A single lysine stands out in the site considered here, on a phasin family protein from the Alteromonas/Salinimonas group. It is the only positively charged residue in a helical surface rich in methionine, tyrosine, leucine and glutamine. The binder is a 67-residue minibinder that meets this surface with two helices.

Target sequence: MFEQMNEQFKTAMKPMTDLASLNMNTMQSLAEKQSELYSTMMSESMNYVEQVSGKKDLMAVAETQKAYLETMQEKMSETAKSSYSIMSEAQQKAGEMFKGVSESMTSSFSAATKK

Starting binder sequence: SSEEEIELLEEIIELYEKLIEQMEKAIEAAEKSEGASEEQIEKMKGFLAFLKENLARDESLEAKVES

All structures and changes in binding described here are computed predictions, and none has been measured. Each round mutates the best binder so far, called the parent, and is compared with it.

At the start, the binder's first helix runs along the target from Leu58 to Met76. It presents Leu8, Ile12, Leu15 and Leu19 to that stretch, while its Glu11 forms a salt bridge with the lysine, target Lys66. The second helix reaches target Tyr38, Met41 and Met72, and binder Tyr16 and Asp58 both hydrogen-bond to target Gln65.

Round 1 combines L8S and L19S, and predicted binding is greatly reduced. In the parent, binder Leu8 lies against target Met59, Ala62, Glu63 and Lys66, while Leu19, three turns further along, meets target Met72, Gln73 and Met76. The variant cannot be placed reliably on the target. Small, polar serines probably leave both patches uncovered, though the share of each mutation is unknown.

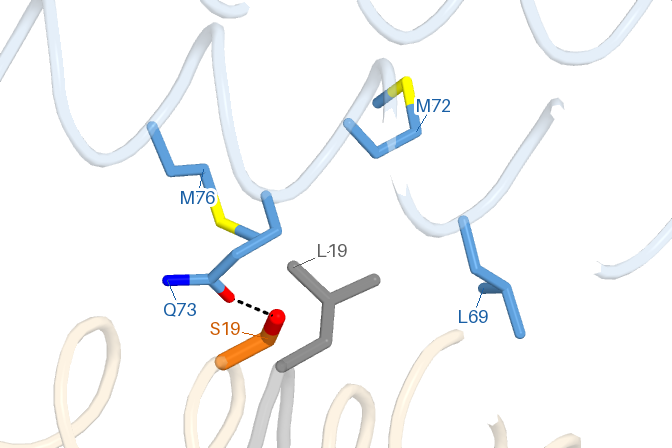
L19S beside target Leu69, Met72, Gln73 and Met76, with the old side chain in gray, the new one in orange and target residues in blue. Each close-up shows one of several predicted models, with close polar atoms joined by dashes; the discussion ignores those that don't recur across predictions.

With L19F and F47Y in round 2, predicted affinity decreases. Binder Leu19 and Phe47 approach target Met72 from different helices, and Phe47 also touches target Met41. Both replacements add bulk around this shared methionine, and the tyrosine brings a polar hydroxyl. Crowding is plausible, but no dependable pose emerges to show it.

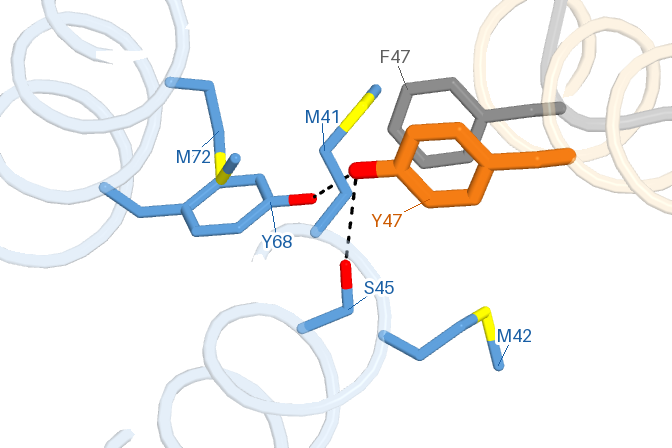
F47Y with target Met41, Met42, Ser45, Tyr68 and Met72.

Round 3 pairs I12M with A26V, and predicted binding falls sharply. Binder Ile12 sits in the middle of the first helix's contact strip, against target Ala62, Gln65, Lys66 and Leu69, whereas Ala26 has no consistent contact with the target. The variant's placement is uncertain. A longer, more flexible methionine may fit poorly, but valine, a weaker helix former than alanine, could also disturb the binder itself.

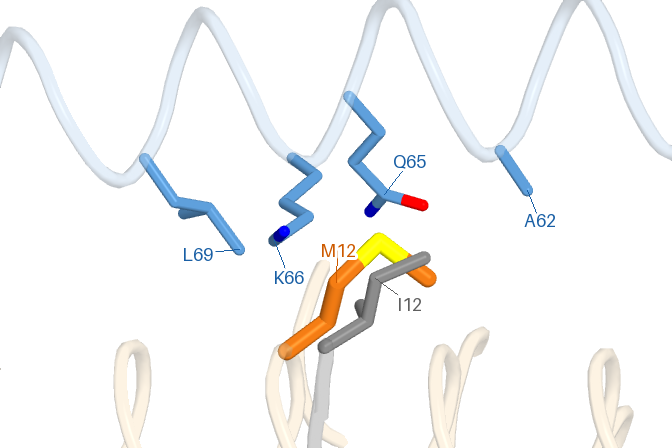
I12M among target Ala62, Gln65, Lys66 and Leu69.

Round 4 makes I12K alone, and the decrease in predicted affinity is large. The mutation puts a positive charge where isoleucine covered a largely nonpolar patch, close to target Lys66. Burial of that charge and repulsion between the lysines are both reasonable explanations, although no trustworthy bound structure is obtained.

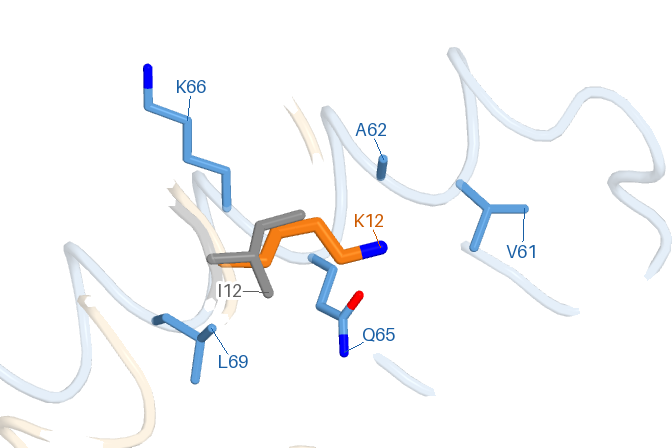
I12K laid onto the parent's pose, with target Val61, Ala62, Gln65, Lys66 and Leu69.

In round 5, M44Y greatly improves predicted binding. Binder Met44, on the second helix, only grazes target Gln34. The tyrosine rests against both Gln34 and Tyr38 of the target and hydrogen-bonds to the Gln34 backbone, and binder Gln40 now touches Gln34 too. A broad ring tipped with a hydroxyl seems well suited to a patch that offers both nonpolar surface and a polar partner. This variant becomes the parent.

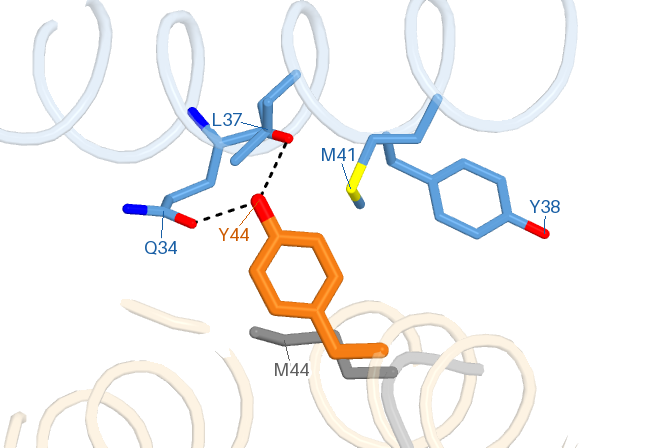
M44Y beside target Gln34, Leu37, Tyr38 and Met41.

Round 6 introduces E5D and K18Y, and predicted affinity decreases steeply. Binder Glu5 lies on target Leu58 and Met59, but the shorter aspartate reaches only Met59. Tyr18 settles against target Gln73, which Lys18 scarcely reached. Binder Leu8 loses target Met59 as Leu9 gains it, and binder Leu19 picks up target Leu69. The first helix may be seated less well, perhaps because aspartate brings its charge closer to the nonpolar patch, but neither mutation is isolated.

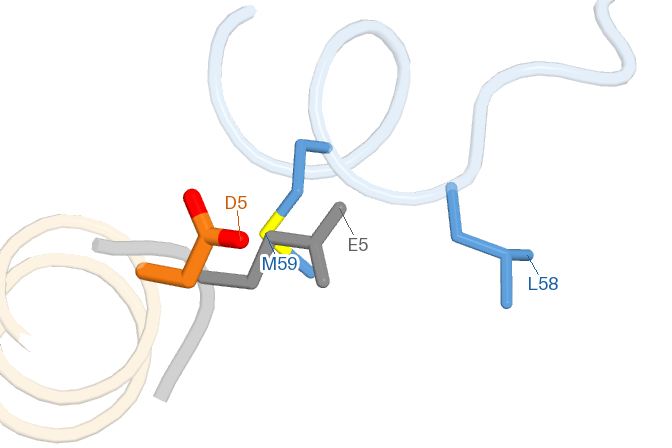
E5D next to target Leu58 and Met59.

The mutation in round 7 is L15F, which leaves predicted binding much reduced. Binder Leu15 contacts target Leu69 and Glu70 in the parent, and the variant has no well-defined position on the target. Since phenylalanine is also hydrophobic, the likely difficulty is shape: a rigid ring may not fit where the helices lie close together.

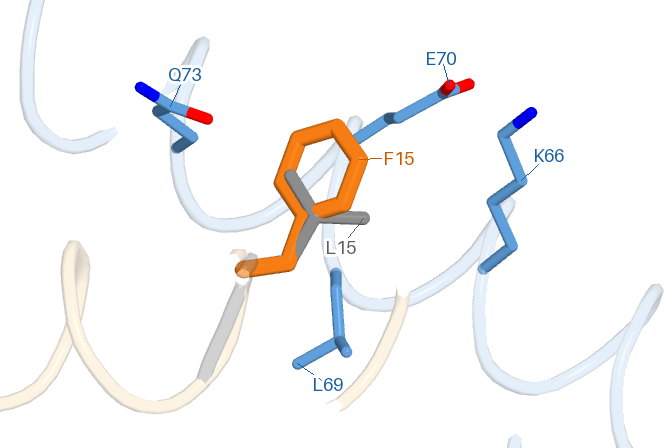
L15F with target Lys66, Leu69, Glu70 and Gln73.

Round 8 makes the same exchange two turns earlier, L8F, and predicted affinity drops heavily. Phe8 touches the same target residues as Leu8, namely Met59, Ala62, Glu63 and Lys66. The losses lie elsewhere, as binder Tyr16 no longer rests against target Gln65 and binder Gln40 leaves target Gln34. The larger ring may prop the binder away from the surface, so keeping the same neighbours need not mean keeping the same fit.

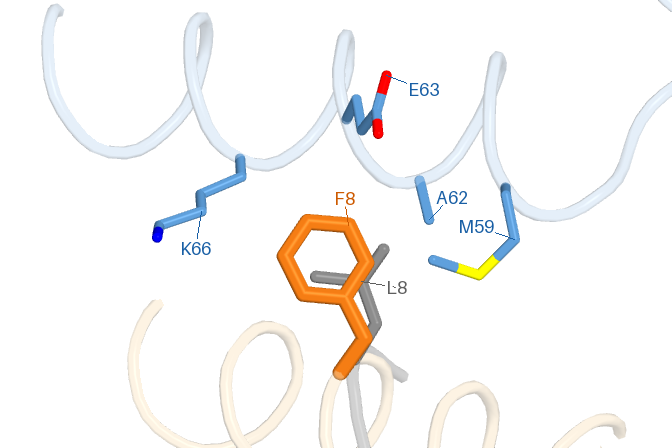
L8F against target Met59, Ala62, Glu63 and Lys66.

For K25A with K43M, in round 9, predicted binding is strongly reduced. Binder position 25 makes no lasting target contact with either side chain, and Met43 lies against target Tyr38 just as Lys43 does. Binder Met23 loses its contact with target Met41, but this hardly explains so large a change. Removing the lysines also makes an acidic binder more negative, which may matter against an acidic target.

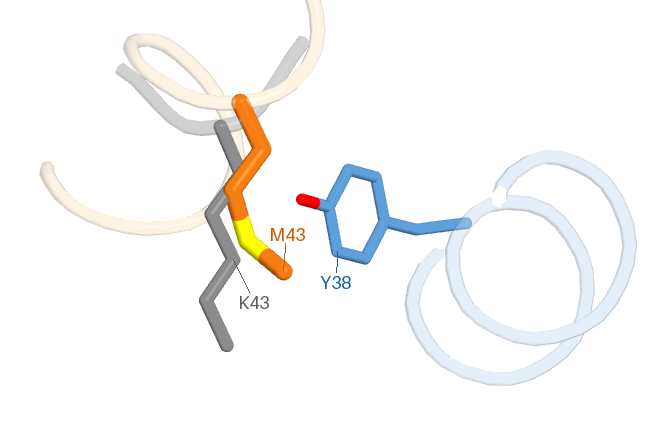
K43M beside target Tyr38.

Round 10 brings together Y16L and G35F, and predicted affinity increases. Binder Leu16 keeps the contact with target Leu69 but gives up the tyrosine's packing and hydrogen bond with target Gln65, which gains a hydrogen bond from binder Asn54. In the binder's loop, Gly35 only brushes target Met27 and Ala31, whereas Phe35 lays its ring against Met27. Binder Phe50 also gains target Tyr68, and binder Leu19 trades target Met76 for Leu69.

The gain could come from the added nonpolar contact at the loop, from a smaller residue at position 16 letting the second helix settle, or from both. The two mutations are carried forward together.

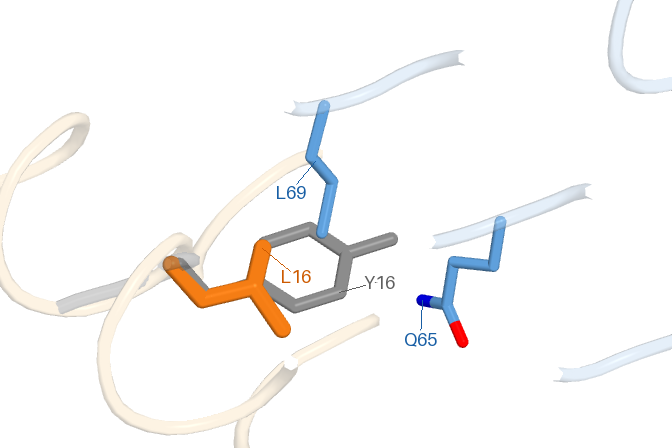
Y16L with target Gln65 and Leu69.

Round 11 makes G46A, and predicted binding is essentially unchanged. Neither glycine nor alanine at this position on the binder's second helix engages the target consistently. Alanine generally favours a helix, but no benefit is apparent here, and the parent keeps its glycine.

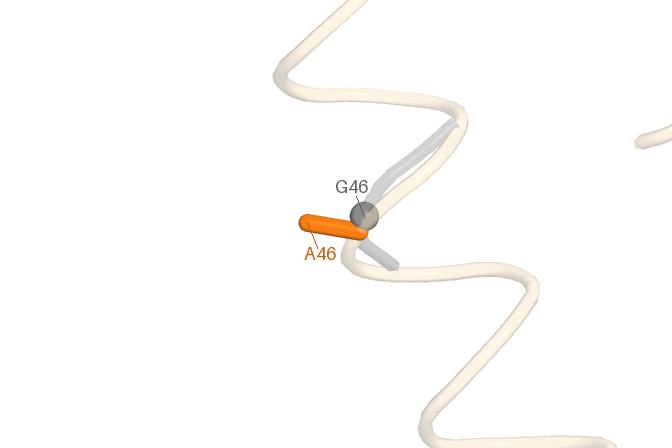
G46A, with no target residue close enough to be drawn.

In round 12, L19P accompanies K43M, and predicted affinity decreases greatly. Binder Leu19 covers target Leu69, Met72 and Gln73, while the proline only skims target Met76. Met43 again stays on target Tyr38. Binder Leu8 loses target Lys66 and binder Met23 loses target Met41, although binder Glu11 and Phe50 gain packing against target Lys66 and Ser45, respectively. Proline lacks a backbone hydrogen-bond donor and probably distorts the first helix. K43M has now appeared in two poor variants, however, so it may contribute.

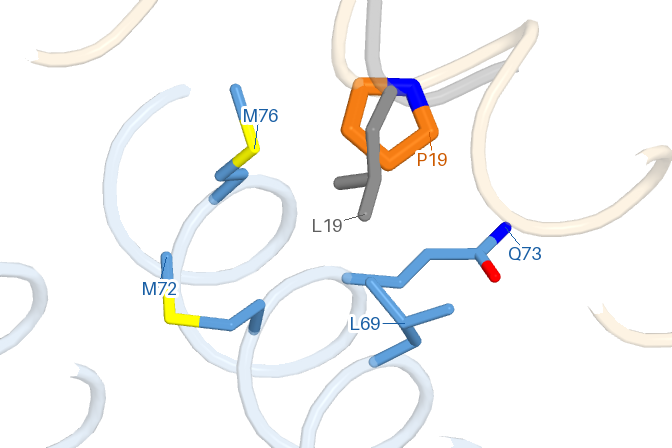
L19P near target Leu69, Met72, Gln73 and Met76.

Round 13 substitutes I12Y, and predicted binding is severely reduced. The parent's Ile12 fits against target Ala62, Gln65 and Lys66, and the tyrosine variant yields no credible pose. The space beside the small alanine probably cannot take an aromatic ring. Together with the lysine and methionine variants, this suggests a preference for a compact, nonpolar side chain.

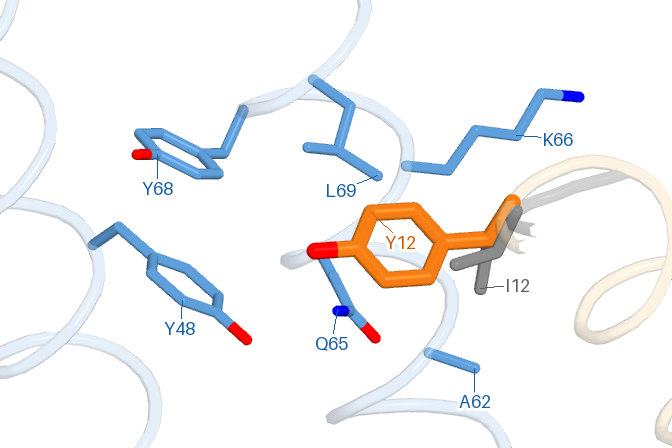
I12Y laid onto the parent's pose, with target Tyr48, Ala62, Gln65, Lys66, Tyr68 and Leu69.

With E5M in round 14, predicted affinity stays about level. Binder Met5 contacts target Leu58 and Met59 as the glutamate does, while binder Leu61 loses its contact with target Leu58. The glutamate's charge thus appears dispensable, yet a nonpolar replacement is not automatically an advantage. The mutation is not kept.

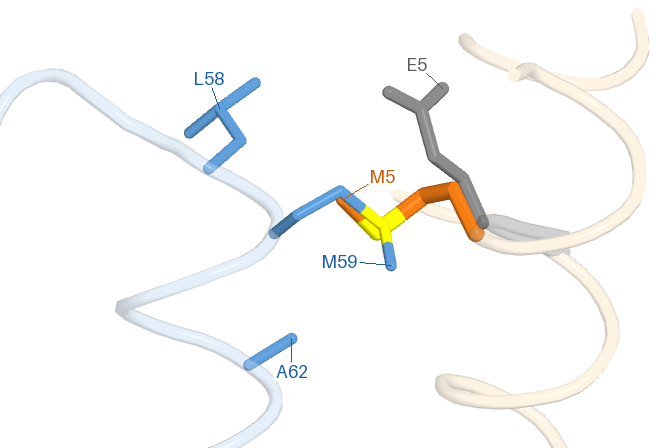
E5M beside target Leu58, Met59 and Ala62.

Round 15 shortens an acidic side chain with E11D, and predicted binding is about the same. Binder Asp11 retains the salt bridge that Glu11 makes with target Lys66, presumably because the flexible lysine can adjust to either length. The parent is retained.

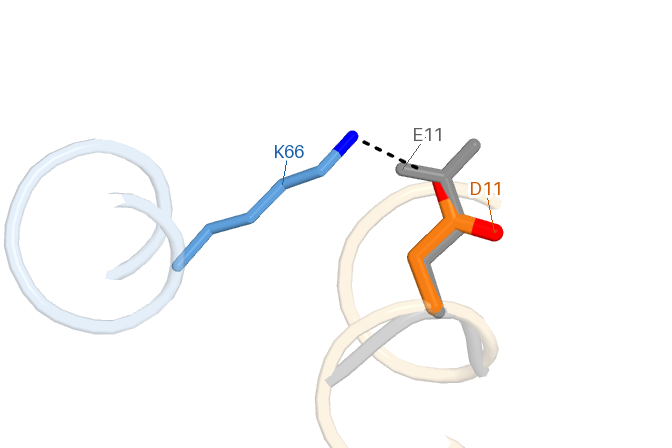
E11D with target Lys66.

Round 16 joins K18E to F47Y, with little change in predicted affinity. Binder Glu18 hydrogen-bonds to target Gln73, which the lysine hardly touches. Tyr47 keeps the phenylalanine's contact with target Met41 and adds a hydrogen bond to target Tyr68, while binder Met23 loses Met41. The new hydrogen bonds may do little more than replace bonds to water, and neither mutation is adopted. The result points tentatively to L19F as the problem in round 2, although the parent has since changed. It also weakens the case that the lost Met23 contact, or added negative charge, explains round 9.

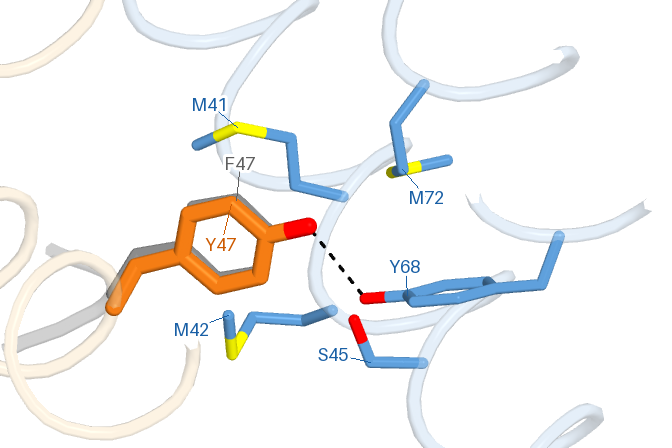
F47Y among target Met41, Met42, Ser45, Tyr68 and Met72.

Round 17 combines E5L and F47L, and predicted binding is improved. Binder Leu5 covers target Leu58 and Met59, the glutamate's former partners, and Leu47 reaches both Met41 and Met72 of the target, where this parent's Phe47 reaches only Met41. New contacts join binder Glu4 to target Met59 and binder Leu19 to target Met76, and binder Tyr44 adds a hydrogen bond to the backbone of target Tyr38. In exchange, binder Leu19, Phe50 and Leu61 lose target Leu69, Tyr68 and Leu58, respectively.

Leucine may nest between the methionines better than a flat ring does, and it matches the nonpolar patch facing position 5. Either could account for the gain, and both mutations enter the parent.

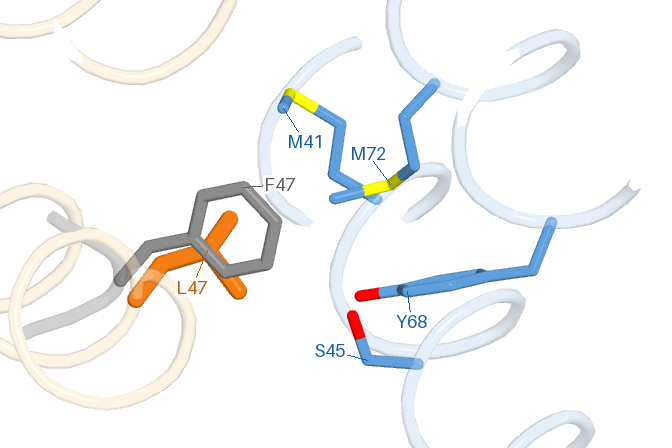
F47L with target Met41, Ser45, Tyr68 and Met72.

After E11R and I12L in round 18, predicted affinity decreases. Binder Arg11 forms no stable target contact, so the salt bridge to target Lys66 disappears. Leu12 keeps target Ala62, Gln65 and Lys66 and adds Leu69. Binder Phe50 regains target Tyr68, and binder Met23 loses target Met76. Reversing the charge opposite Lys66 is the likelier cause, though leucine's different branching cannot be excluded. Both mutations are discarded.

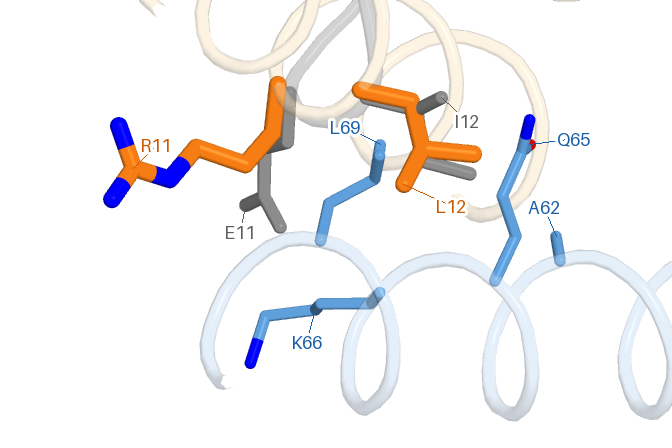
I12L and E11R beside target Ala62, Gln65, Lys66 and Leu69.

The best design overall is that of round 17, which carries E5L, Y16L, G35F, M44Y and F47L. Its predicted binding is greatly improved over the start, and its interface is modelled with confidence.

Final binder sequence: SSEELIELLEEIIELLEKLIEQMEKAIEAAEKSEFASEEQIEKYKGLLAFLKENLARDESLEAKVES

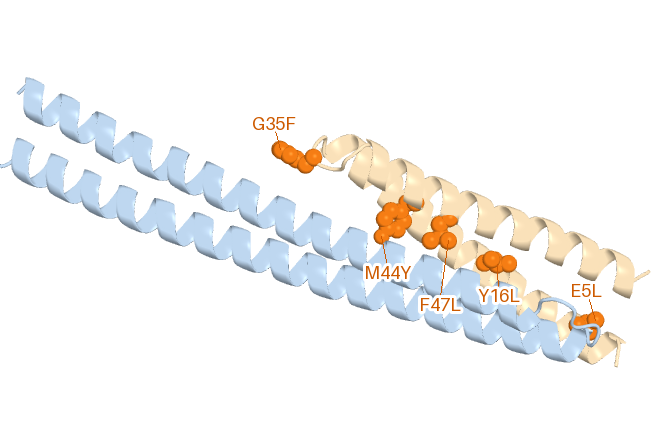
The whole final complex, with the target in pale blue, the binder in pale orange and the side chains that differ from the start as orange spheres.

The predictions favour a binder whose first helix offers compact aliphatic side chains to the target between Leu58 and Met76: leucine at binder positions 8, 15 and 19 and isoleucine at 12. An acidic residue at position 11, either glutamate or aspartate, pairs with target Lys66. On the second helix, the clearest gain comes from tyrosine at 44, which lies against target Leu37 and Tyr38 and hydrogen-bonds to the nearby backbone. Leucines at 5 and 47 are favoured as a pair, as are leucine at 16 and a loop phenylalanine at 35 facing target Met27. In the final model, binder Phe50 also covers target Ser45, Tyr48 and Val49, and binder Asn54 and Asp58 hydrogen-bond to target Gln65, though none of these is varied.

The predictions argue against aromatic rings at binder positions 8, 12 and 15, and against lysine at 12. On the weaker evidence of paired mutations, they also disfavour serine in the leucine strip, proline or phenylalanine at 19, aspartate at 5, a positive charge at 11 and methionine in place of Lys43. Overall, they favour close-fitting aliphatic residues along the first helix, with added aromatic bulk placed toward the target's Met27 to Tyr38 end of the site.